# Fitting a minibinder to a SnoaL-like domain

The surface covered on this SnoaL-like domain-containing protein consists of a helical face beside an exposed β-strand, with hydrophobic side chains lying among charged ones. A 63-residue minibinder lays its own strands across this patch.

Target sequence, possibly one domain of the protein: MNNQLEQNKINAIAFYKTMFDGEPEKAIKLYVGDEYRQHNPMVADGKAGIIEYFTRMKKEYPIKEVKFVRAIAQGDLVAMHTHQIWGEPDNKEYVTMDFFRFDENNKIVEHWDSIQEVIKNTKSGRTMY

Starting binder: GKKVYIVFIDKDGDQTFVVIDDVSDEMVDGLLNLIKELLEDYDYYFVDDDDDNTVYILAFKKS

Folding the sequences together gives this model.
Amino acid sequence: MNNQLEQNKINAIAFYKTMFDGEPEKAIKLYVGDEYRQHNPMVADGKAGIIEYFTRMKKEYPIKEVKFVRAIAQGDLVAMHTHQIWGEPDNKEYVTMDFFRFDENNKIVEHWDSIQEVIKNTKSGRTMY
Amino acid sequence: GKKVYIVFIDKDGDQTFVVIDDVSDEMVDGLLNLIKELLEDYDYYFVDDDDDNTVYILAFKKS
């Protein structure tokens, strides 16, 4: 049980990094189980949907970076807080809040997120990450 | 202190773990700097979960 939670966190991070490196088929092979249920409205359901999405993203934003601000694991879920720098052409940055659901083999089977574009001047004076 | 996971991930996705218990905040900073110098062949990511008192350093072998 304790090793499962840590392994789920590690695999969520590794999945995200591999996707951002532009290797979506590798990410699916290594870190996704029998299904990939998607709740992001801009991504089609299933493994093919997330591969299509990140393949398009690689073409539009070939040099992008994800930073992992924090991660929490409990049960079969990992909650992830990321800061993403998408680079050229528009240099937009985003904060995401994600949940990943894992199977018993530490593989992702379901994903939810909320994505917000970074605003530098905040009322609190703090960053969004 | 903190529990530190250093996870080496090769091109095939195989993971090798180093786990260090009871690491002070000063030593975490020292480990990160050492890893940056020694692992030029790796991309690394640092994740600090203050609530979980755990630090993850994931080192991905560059292609």

All structures here, and every gain, loss or lack of change in stability, are estimated by computation rather than measured. Each step alters the parent, the best design so far, and is compared with it. Substitutions always refer to the binder.

## The helical face and its rim

Step 1 combines G1M, V18L and D48G, and the predicted stability of the complex is essentially unchanged. None of the original residues is in lasting contact with the target. Met1 and Leu18 remain uninvolved, while Gly48, on the binder's third strand, only grazes target Phe68. The starting design remains the parent.

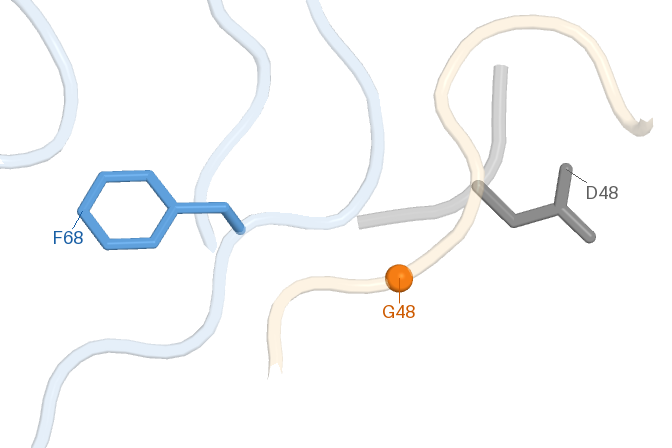
D48G is shown near target Phe68, with the old side chain in gray, the new residue in orange and the target in blue. In every panel, a dashed line is a polar contact in that particular model; the text counts only contacts that most of the models share.

Step 2 introduces D12R and F60R, which are predicted to destabilize the complex greatly. In the parent, loop residue Asp12 brushes target Leu30, and Phe60, on the fourth strand, rests against target Ala14 and Lys17. The variant cannot be placed reliably, so its contacts are unknown. Trading an aromatic ring for a positive charge beside a lysine is a plausible cause.

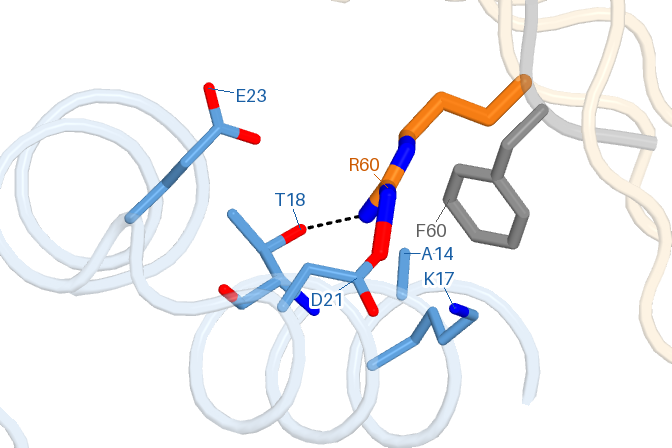
F60R is shown with target Ala14, Lys17, Thr18, Asp21 and Glu23.

In step 3, K11I, Q15M and D52W together have no clear predicted effect. The binder gives up hydrogen bonds from the Lys11 backbone to target Lys26 and from Gln15 to target Gln7 and Asn11. In exchange, Met15 leans on target Ile10, while Trp52 meets target Ile72 and hydrogen-bonds to the Ala71 backbone. New packing may offset the polar losses. The parent is retained.

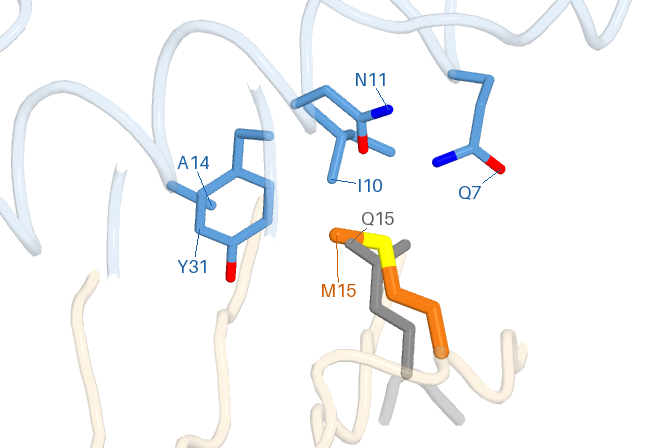
Q15M appears among target Gln7, Ile10, Asn11, Ala14 and Tyr31.

Step 4, V7F, is predicted to destabilize the complex. Either side chain reaches from the first strand to target Ile10, but with phenylalanine here, binder Phe17 loses its own contact with that isoleucine. The larger ring probably crowds its neighbor.

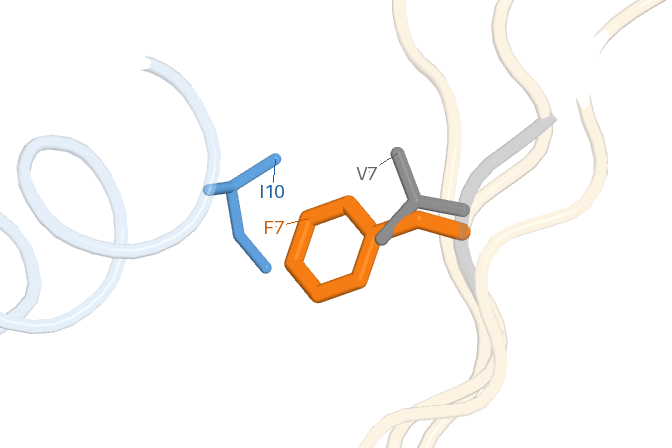
V7F is shown beside target Ile10.

Step 5 pairs D48N with F60R, and the prediction is a less stable complex. Once again, no reliable binding arrangement emerges. Asp48 has no persistent contact to lose, so suspicion falls on the removal of Phe60 from target Ala14 and Lys17. F60R is shared with step 2, although neither step isolates it.

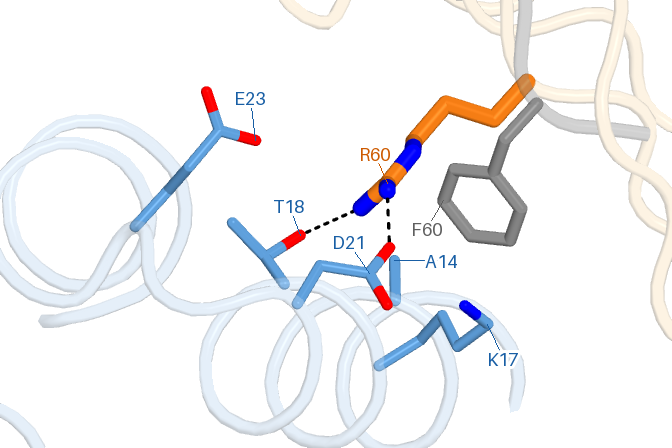
F60R is drawn near target Ala14, Lys17 and Asp21.

The substitutions of step 6, K11Q and Q15S, are predicted to destabilize the complex. On the second strand, Ser15 keeps the hydrogen bond to target Gln7 but not to Asn11. Gln11 loses the backbone bond to target Lys26 and merely skims Leu30. Unlike methionine in step 3, serine offers little packing in return, which may explain the difference.

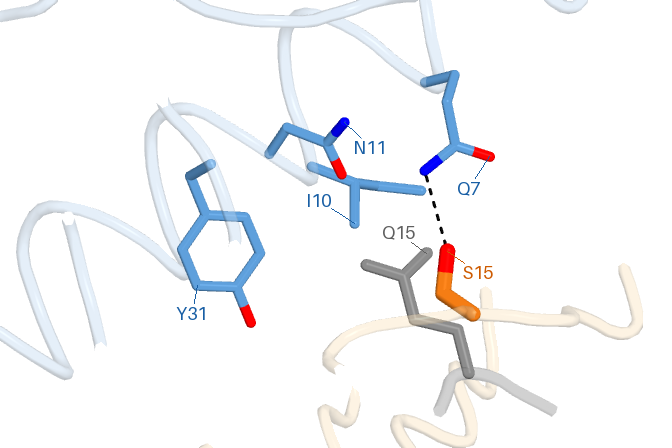
Q15S is shown with target Gln7, Ile10, Asn11 and Tyr31.

Step 7 makes D43Y and Y56F, leaving predicted stability about where it is. Tyr43 forfeits the salt bridge from Asp43 to target Lys17 and finds no regular partner. Phe56 still lies against target Glu6, Lys9 and Ile10, but lacks the hydroxyl that hydrogen-bonds to Glu6 and Lys9. These polar contacts appear dispensable in the starting design, which is still the parent.

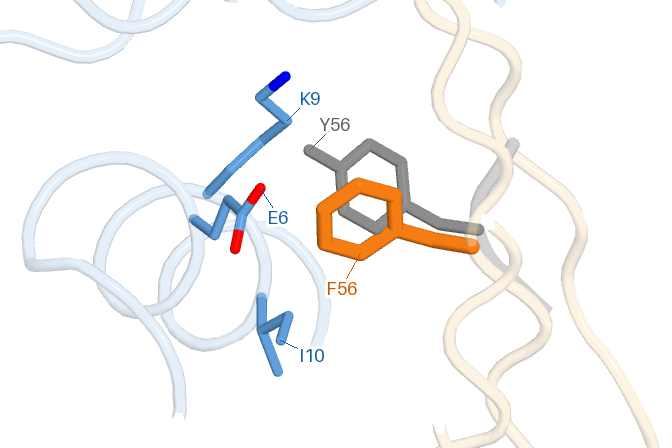
Y56F is shown against target Glu6, Lys9 and Ile10.

## The target strand and the adjoining helix

Step 8, D48E, is predicted to stabilize the complex. Where aspartate has no sustained contact, glutamate lightly touches target Val69 and Arg70. Nearby, binder Asp50 gains a salt bridge to target Arg70, and binder Asp51 settles against target Ile72. The extra methylene preserves the charge and seems to help this whole segment engage the target strand. This variant becomes the parent.

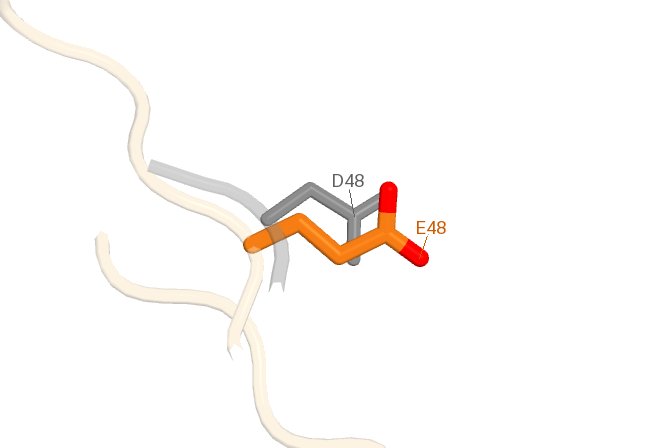
D48E is shown alone, with no target residue near enough to be drawn.

With Y56N in step 9, the complex is predicted to be about as stable as before. Asparagine keeps a hydrogen bond to target Glu6 but loses the one to Lys9, along with the ring's packing against Lys9 and Ile10. New contacts elsewhere, including binder Val47 against target Ala71, may compensate. The substitution is not carried forward.

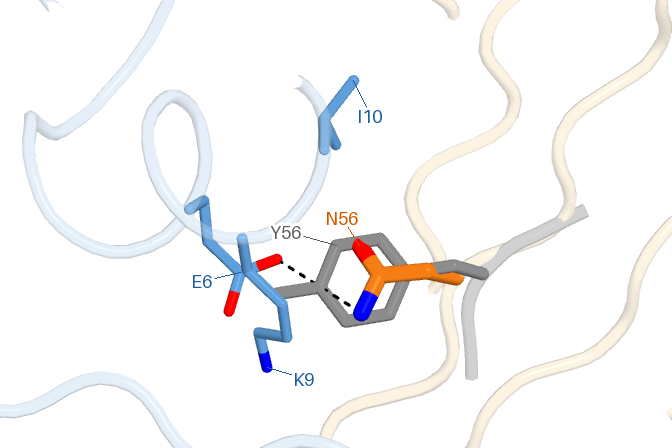
Y56N appears beside target Glu6, Lys9 and Ile10.

Step 10 brings together Y5A, Y45V and D52N, a combination predicted to be neutral. Ala5 no longer reaches target Glu6, though binder Lys3 now forms a salt bridge with it, and Asn52 removes a negative charge from its vicinity. Val45 preserves tyrosine's packing against target Lys17 and Phe68, suggesting that a smaller hydrophobic group can serve there. The parent stays the same.

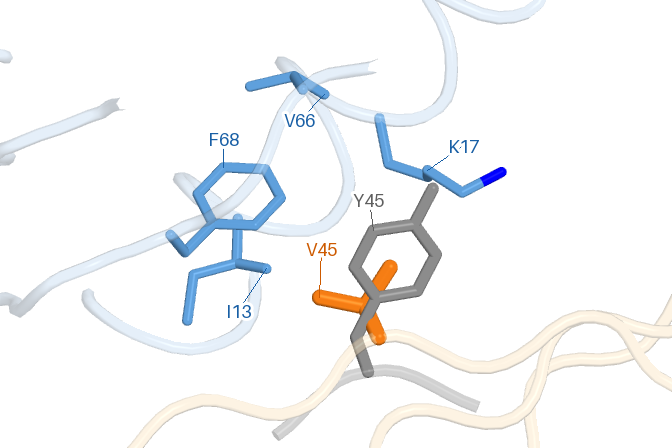
Y45V is shown with target Ile13, Lys17, Val66 and Phe68.

Step 11 introduces Y5L, Y44V and D49V, and a more stable complex is predicted. Leu5 takes over the contact with target Glu6, and position 44 remains outside the interface. Val49 exchanges a salt bridge with target Lys9 for nonpolar contact with Ala71. Binder Asp51 pairs with that lysine instead, and binder Lys3 pairs with target Glu6. The interface may thus gain packing without leaving a charge unattended. All three substitutions enter the parent, their separate shares unresolved.

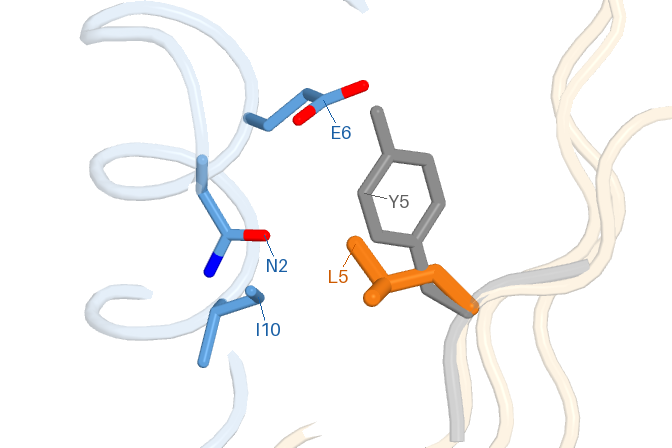
Y5L is drawn with target Asn2, Glu6 and Ile10.

In step 12, Y56F alone is predicted to destabilize the complex. The ring keeps its packing, but the hydrogen bond to target Lys9 disappears, as do binder Asp52's salt bridge to that lysine and binder Val49's contact with target Ala71. The contrast with step 7 suggests that context matters: the hydroxyl may count for more once Asp49 is gone.

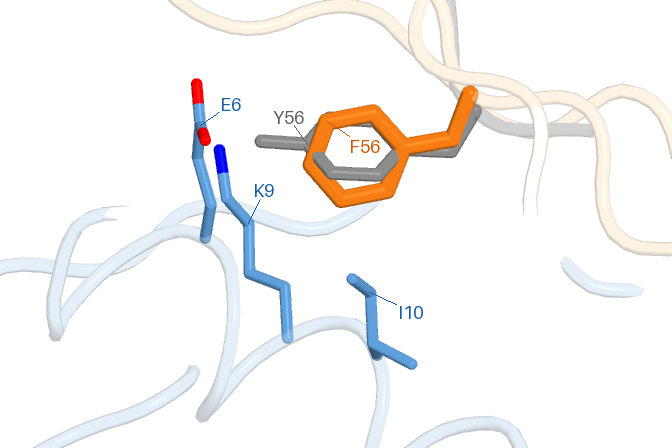
Y56F is drawn next to target Glu6, Lys9 and Ile10.

## Along the binder's sheet

Step 13, Y45R, is predicted to destabilize the complex severely. Tyrosine lies against target Lys17 and Phe68, whereas arginine forms salt bridges with target Asp21 and Glu23 and approaches the positive Lys26. The binder shifts, breaking its links from Lys3, Lys11 and Gln15 to target Glu6, Lys26 and Gln7, respectively. The new charge pairs apparently cannot replace the packing that tyrosine or valine provides.

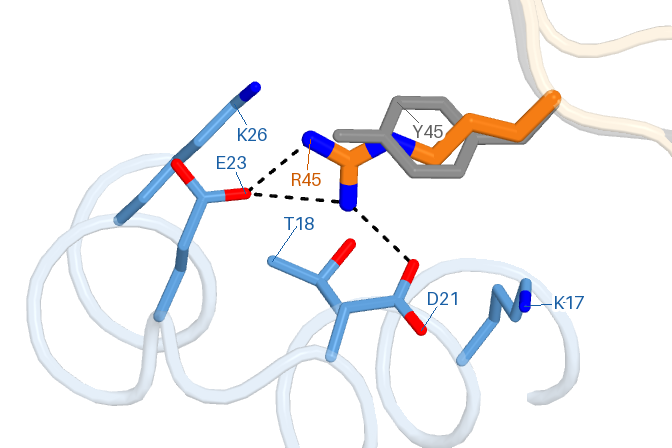
Y45R is shown near target Lys17, Asp21, Glu23 and Lys26, with the old binder laid onto the new pose.

Step 14 combines D12E and L58M, which are predicted to stabilize the complex. Their own contacts do not explain why: Glu12 still only brushes target Leu30, and Met58 covers target Ile10 and Ile13 as leucine does. Elsewhere, binder Glu48 gains a salt bridge to target Arg70, while binder Val49 and Asp51 lose contacts. Flexible methionine might let the sheet settle differently. Both substitutions are kept.

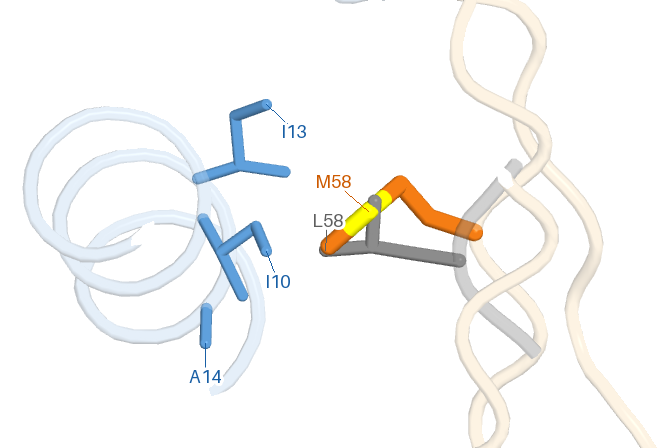
L58M is shown against target Ile10, Ile13 and Ala14.

For K3R and F17K in step 15, the prediction is stabilization. On the first strand, Arg3 forms a salt bridge with target Glu6, which Lys3 scarcely reaches in this parent. On the second, binder Lys17 loses phenylalanine's contact with target Asn2 but keeps that with Ile10 and adds a hydrogen bond to Gln7. Lysine may suit this border because its hydrocarbon stem can pack while its tip bonds. The pair joins the parent.

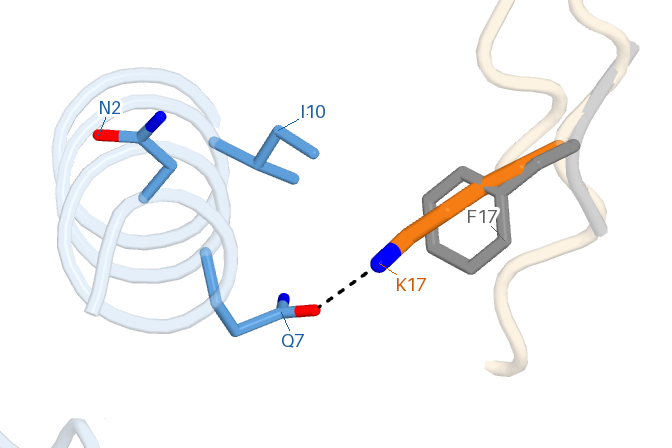
F17K appears with target Asn2, Gln7 and Ile10.

Step 16, the reversion V49D, is predicted to destabilize the complex. Aspartate retains valine's current contact with target Lys9 and adds a salt bridge, yet binder Glu48 loses both its packing and its salt bridge with target Arg70. An attractive local pair seems to cost the neighboring residue its hold. Valine stays, now supported by a comparison at this position alone.

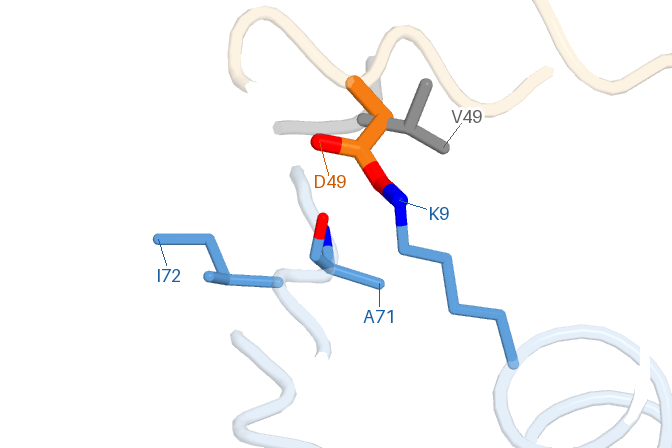
V49D is shown with target Lys9, Ala71 and Ile72.

## The interface as a whole

The best design comes from step 15 and carries K3R, Y5L, D12E, F17K, Y44V, D48E, D49V and L58M. Together these are predicted to stabilize the complex greatly relative to the start, and the interface is modelled with confidence.

Final binder: GKRVLIVFIDKEGDQTKVVIDDVSDEMVDGLLNLIKELLEDYDVYFVEVDDDNTVYIMAFKKS

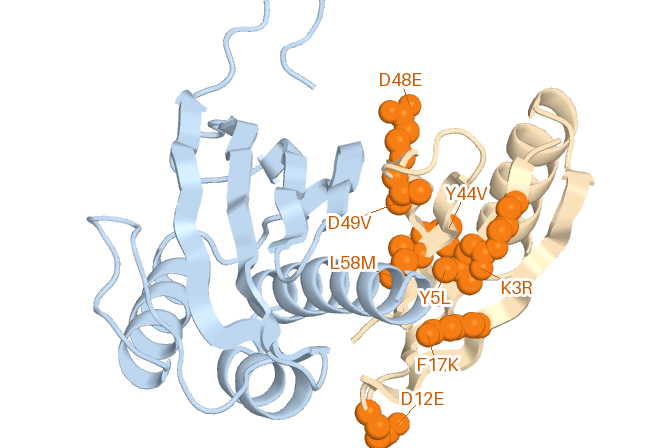
The final complex shows the target in pale blue and the binder in pale orange, with substituted side chains as orange spheres.

Over the target helix, the predictions favor a hydrophobic center, with binder Val7, Val47, Met58 and Phe60 covering target Ile10, Ile13 and Ala14. Binder position 45 does best with an uncharged packing group, tyrosine or valine, against target Lys17 and Phe68. Polar partners surround this center: binder Arg3 meets target Glu6, and binder Gln15 and Lys17 meet target Gln7. Tyrosine is the safer choice at binder position 56.

Along the target strand, the favored binder pattern is glutamate at 48, valine at 49 and aspartate at 50. This segment pairs its backbone with target Val69 and Ala71, while its acidic side chains reach target Arg70 and Lys9.

The predictions argue against a bulky ring at binder position 7, arginine at 45 and aspartate at 49. From combined substitutions only, they also disfavor arginine at 60 and serine at 15. A new salt bridge is not expected to help if it displaces the packing around it.